Editing a minibinder against a Clostridioides difficile HTH domain-containing protein

The binder covers a mostly helical surface of this HTH domain-containing protein, where nonpolar side chains lie among charged and polar ones. It is a 93-residue minibinder that meets the target through its helices 3 and 4.

Target sequence: MNKRLLDIAELLLNSSDYITVDTIAEELKVSNKTIRNDLVILDEWLLEFNLSLDKKTGSGVIILGNEDIKLKVIRDINDKSNCIYAYSPEDRKLYICILS

Starting binder: SLNFKQMSKIEAIRSTREKVKKPYEKYLKTKSEEALRELQKVLSPVFKEFRKQGAPPYVIDLLRSILKRNPKQFFRTFELVVRMIMRRIREQQ

Predicted starting complex, target first:
């Protein structure tokens, strides 16, 4: 996971409502196309934590799942010294550390 | 359905949002040490209530860390914690 993907994840994990792609793009200062491409990657990443990305036409996107899991993922993103948060196929063990 | 004790606890936890919102917004706007001390005065009993209702210690540590490192995000994470506690109270049967 690169920094932009982690920033999108943190924004959505903290949200109580759907956020439009336009709003995400404004917050991150990137194009809507970039956000849409990032959301495809993020959706697959979220499944590893038993979280899911739900899309609703006209309203945007939200992360669905257990709040306890959301808070643990937010903690791991926020505490960059606890585990290596950089995403790579070789670093799959680090995602287990995030869940433990 | 929820019993009266569960509903009372949920409302107490929900009301913490209003208690925290104005001091938090003042701190965000001013970034003054006085506004931070006022916010922390409000947060101290709120965090004690969260722990009383079963929030794990790491949740309180997380909220403190976010307030220091990324205060613009604090209230969204605070609201997520409120929802987590309310869900746990609803599941007490």

Every structure and outcome here is computed, and none is measured in an experiment. Each variant is built on, and compared with, the baseline, meaning the best design so far. Residues belong to the binder unless assigned to the target.

1. What do V59L and L62Y do in helix 3? Result: predicted affinity is much lower. V59 only grazes target L71, while L62 packs against target I74, R75 and N78. Larger side chains may crowd this patch, but the variant has no reliable pose to show it.

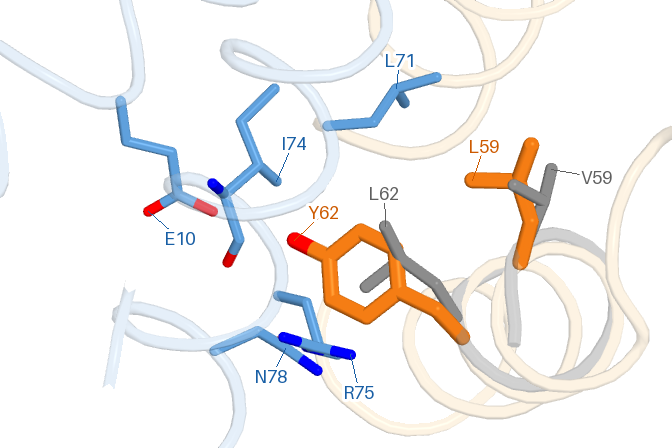
V59L and L62Y laid onto the baseline's pose near target L71, I74, R75 and N78, with old side chains gray, new ones orange and target residues blue. Here and below, any dashes link polar atoms that lie close in one sampled model; only those that persist from model to model count as bonds in the text.

2. How do R76K, M84I and R87K fare in helix 4? Result: the variant scores far below the baseline. R76 rests on target N14, M84 packs against target E67 and L71, and R87 forms salt bridges with target E67 and D68. The edits preserve charge, yet the binder's placement becomes uncertain, and the cause is unresolved.

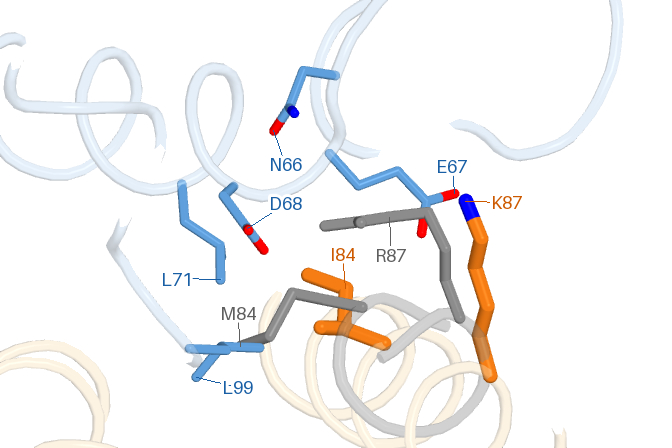
M84I and R87K near target E67, D68 and L71.

3. What follows from Y58W and R83N? Result: predicted binding is stronger, and this becomes the baseline. W58 keeps the tyrosine's packing on target K72 and R75 and also reaches target L71, plausibly because its ring is broader. Position 83 trades target S16 for a light touch on target E67, and M84 gains contact with target D68. Either edit could be responsible.

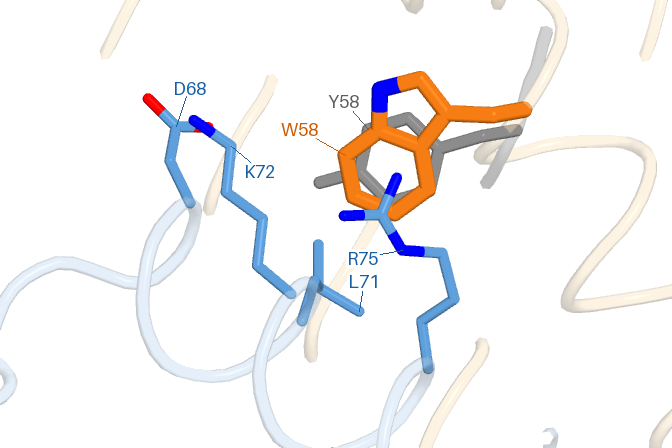
Y58W near target L71, K72 and R75.

4. What happens with L80N and R87A? Result: predicted affinity is far lower, with no dependable pose. L80 lies against target E67, K70 and L71, and asparagine offers less nonpolar surface there. Alanine cannot make the salt bridges of R87. Both losses may contribute.

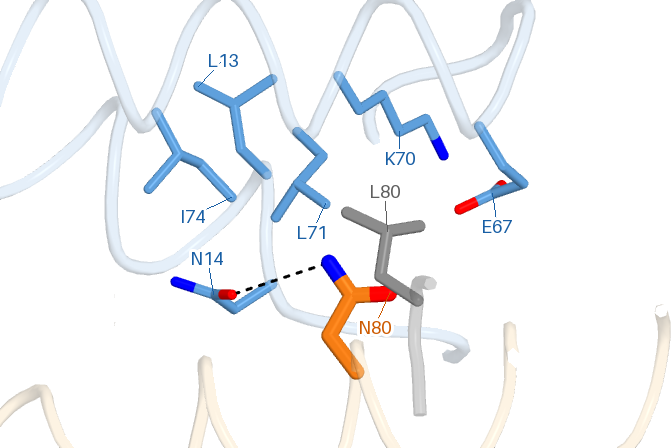
L80N near target E67, K70 and L71.

5. And with I66L, L80D and R87E? Result: the modelled interface deteriorates sharply, and the pose is uncertain. I66 only brushes target I74 and N78. The other edits put negative charge where L80 and R87 meet target E67, so repulsion is a reasonable suspect.

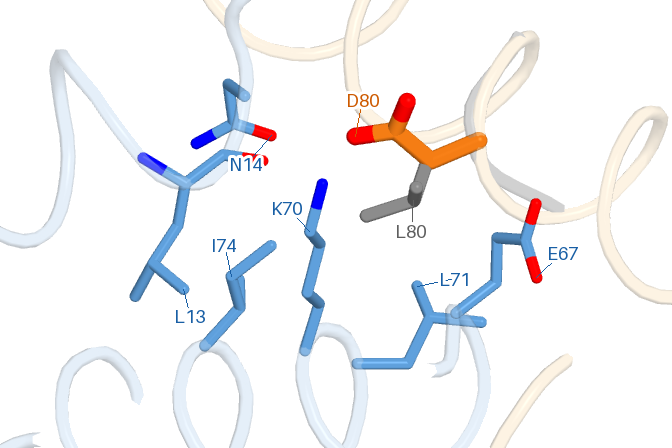
L80D laid onto the baseline's pose near target E67, K70 and L71.

6. Where do W58V and L80Y lead? Result: predicted binding is much weaker. Valine probably cannot span target L71, K72 and R75 as tryptophan does, and tyrosine may be too bulky for the leucine's place. Without a trustworthy pose, both ideas remain inferences.

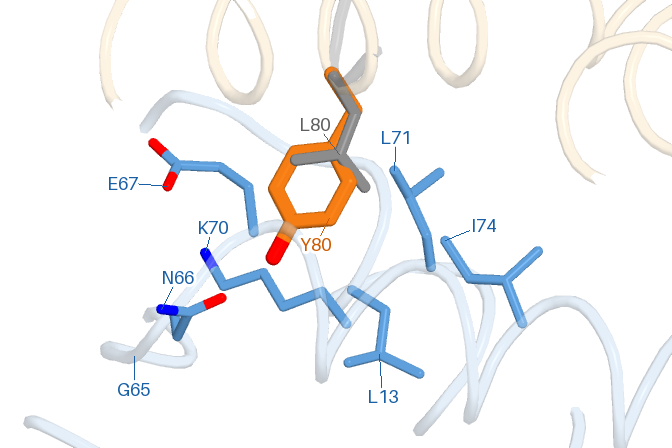
L80Y laid onto the baseline's pose near target E67, K70 and L71.

7. What comes of I66V, Q73Y and R76G? Result: the modelled interface improves greatly, and all three edits carry forward. Q73 packs only on target N14, whereas Y73 spreads across target E10, L11 and N14. G76 keeps little of the arginine's contact with target N14, and V66 stays marginal. The ring's wider coverage is a likely explanation, though it is not tested alone.

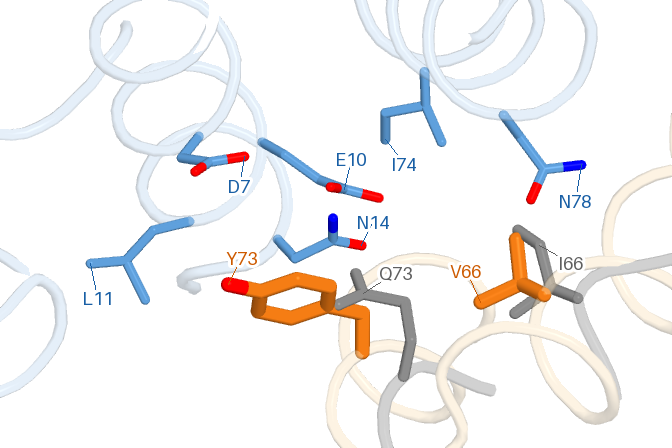
Q73Y and I66V near target E10, L11, N14, I74 and N78.

8. How do S65N, V66E and R88K compare? Result: they score far below the baseline. N65 loses the serine's hydrogen bond to target N78, and L62 loses its packing there. E66 bonds to target N78 instead, but brings its negative charge close to target E10, which may outweigh both that bond and a new one from N70 to target E10. K88 keeps the salt bridge to target D68.

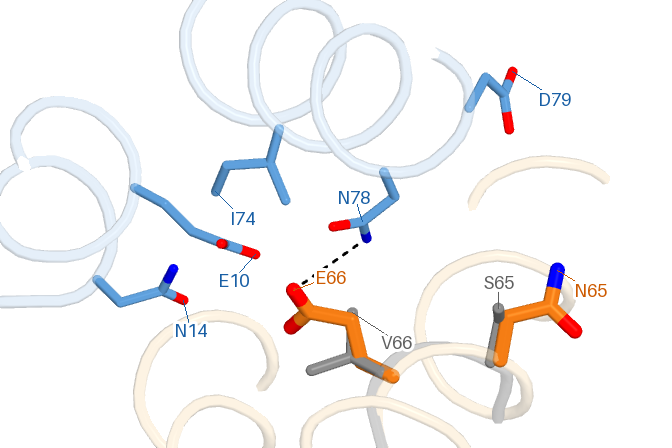
V66E and S65N near target E10 and N78.

9. What is the effect of L62F, R69I and N70Q? Result: predicted affinity is much lower. F62 misses target L71, which L62 reaches in this baseline. I69 gives up the arginine's salt bridge to target E10 and hydrogen bond to target N78, and S65 also loses its bond to target N78. A new hydrogen bond from Q70, in the loop, to target E10 apparently cannot compensate.

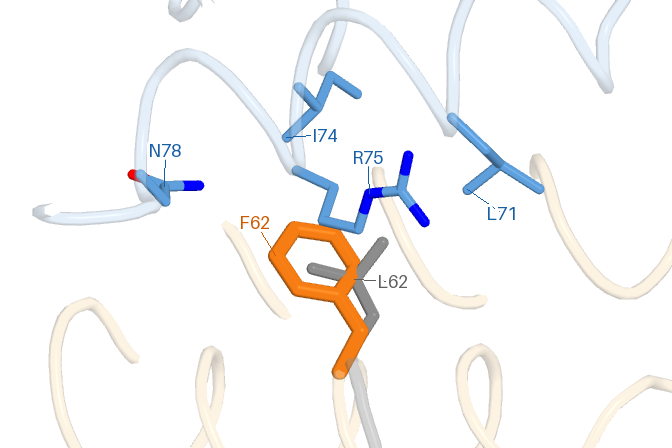
L62F near target L71, I74, R75 and N78.

10. What about S65A, M84L and R87L? Result: predicted binding is far weaker. A65 has no hydroxyl for target N78, L87 has no charge for target E67 and D68, and L80 slips off target L71. These losses seem to outweigh the gains, which include L84 packing on target E67 and V59 on target L71.

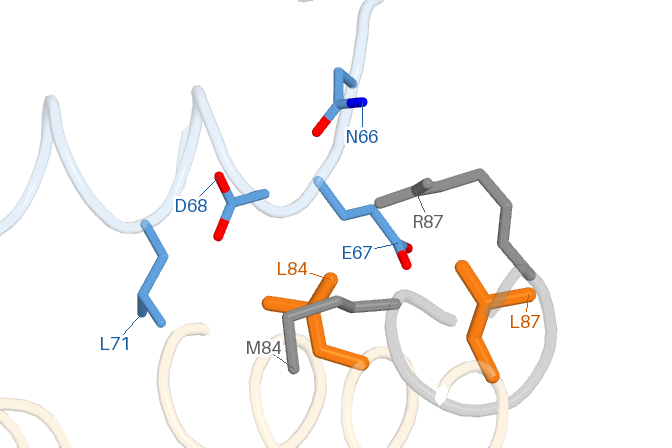
M84L and R87L near target E67, D68 and L71.

11. How does the design respond to M84S and R88K? Result: it scores above the baseline and replaces it. Methionine's packing on target D68 and L71 gives way to a serine hydrogen bond with target D68, while K88 preserves the salt bridge to that residue. A small hydroxyl plausibly suits this acidic spot, though the edits are not separated.

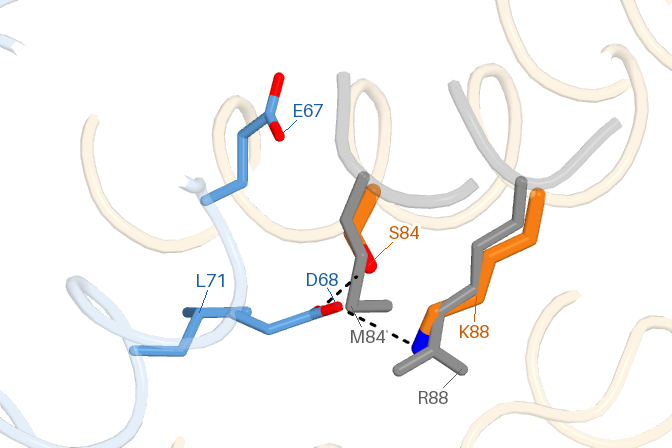
M84S and R88K near target E67, D68 and L71.

12. What do V66I, N70Q and L80Q bring? Result: predicted affinity is lower. Q80 bonds to the backbone of target L13 and still meets target L71, but loses the leucine's packing on target E67 and K70. L62 leaves target L71, S65 gains a bond to target N82, and positions 66 and 70 contribute little. The new polar contacts may not repay the lost packing.

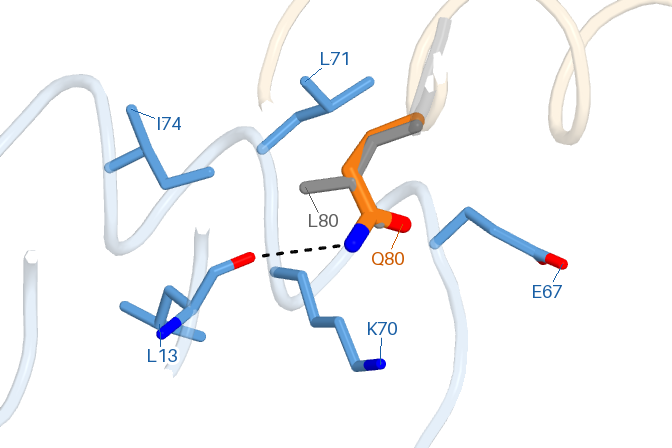
L80Q near target L13, E67, K70 and L71.

13. How do N70E and N83Y turn out? Result: the modelled interface deteriorates greatly, leaving no credible pose. N70 grazes target E10, which could repel a glutamate. N83 now packs on target E67, where tyrosine may not fit.

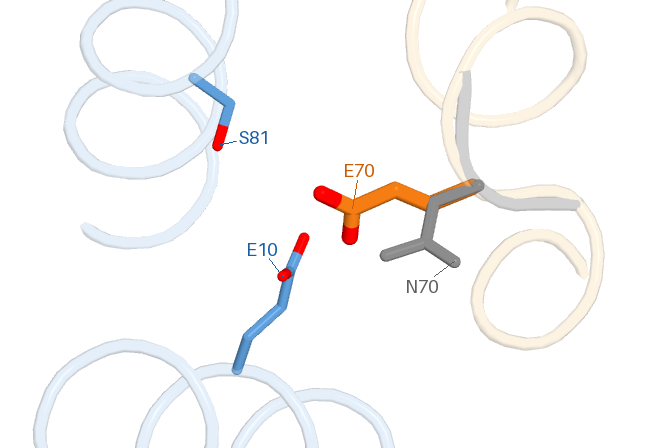
N70E laid onto the baseline's pose near target E10 and S81.

14. What happens with R69H and E79R? Result: predicted binding is about the same, so the baseline stays. R69 by now only skims target N78, S81 and N82, and H69 makes no lasting contact. R79 packs on target S16 and N70 bonds to target E10, while the binder's K72 loses its salt bridge to target E27. These shifts may cancel.

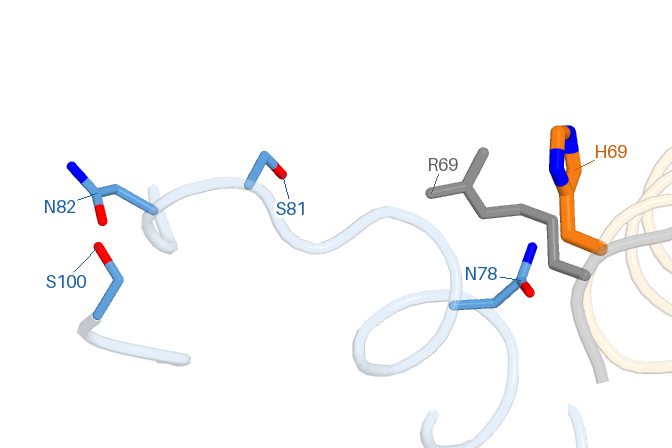
R69H near target N78, S81 and N82.

15. Where do W58Q and G76V leave the design? Result: it scores far below the baseline and has no settled pose. Glutamine removes the ring lying over target L71, K72 and R75. Valine adds a branched side chain beside target N14 and could also contribute.

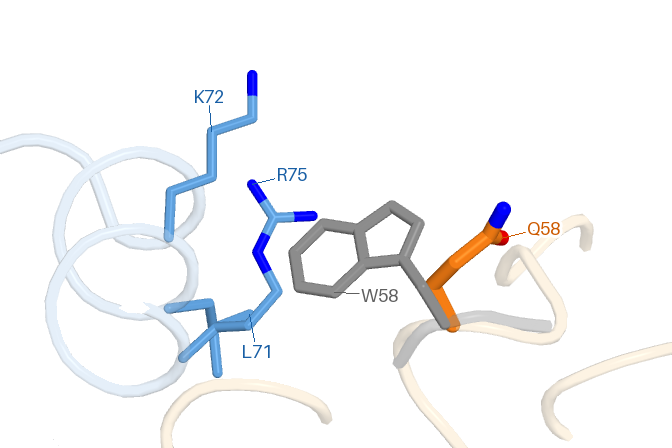
W58Q laid onto the baseline's pose near target L71, K72 and R75.

16. What do E34K, V82I and K88R do? Result: predicted affinity is essentially unchanged, and the edits are not kept. Positions 34, in helix 2, and 82 make no steady target contact before or after. R88 loses the lysine's salt bridge to target D68, suggesting that this bridge matters little here.

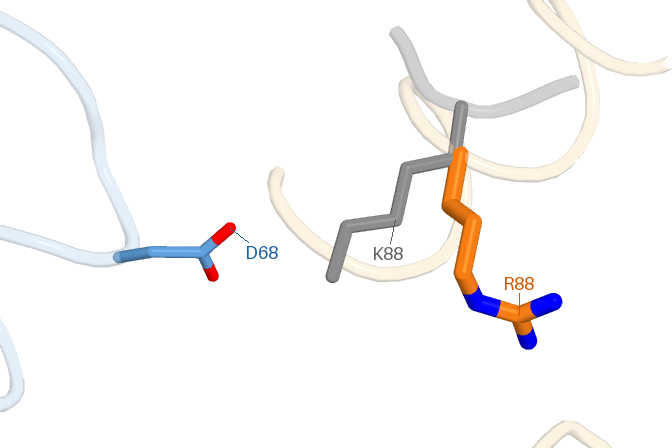
K88R near target D68.

The best design is variant 11, which carries Y58W, I66V, Q73Y, R76G, R83N, M84S and R88K. It scores far above the start, and its interface is predicted with confidence.

Final binder: SLNFKQMSKIEAIRSTREKVKKPYEKYLKTKSEEALRELQKVLSPVFKEFRKQGAPPWVIDLLRSVLKRNPKYFFGTFELVVNSIMRKIREQQ

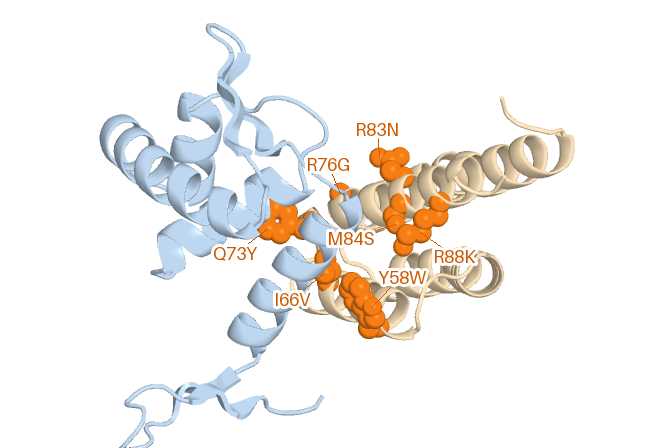
The final complex, with the target pale blue, the binder pale orange and side chains that differ from the start as orange spheres.

What does this target want? Since the edits come in groups, preferences at single positions are inferred. The predictions favor nonpolar cover around target L71, from tryptophan at 58, leucines at 62 and 80 and valine at 81, plus tyrosine at 73 over target E10, L11 and N14. Around this packing they favor small hydrogen-bonding side chains: S65 for target N78, T77 for target N14 and S84 for target D68. They also favor arginine at 87, facing target E67 and D68.

The predictions disfavor losing the ring at 58, aromatic or polar replacements at 80, aromatics at 62, and acidic side chains near target E10 or E67.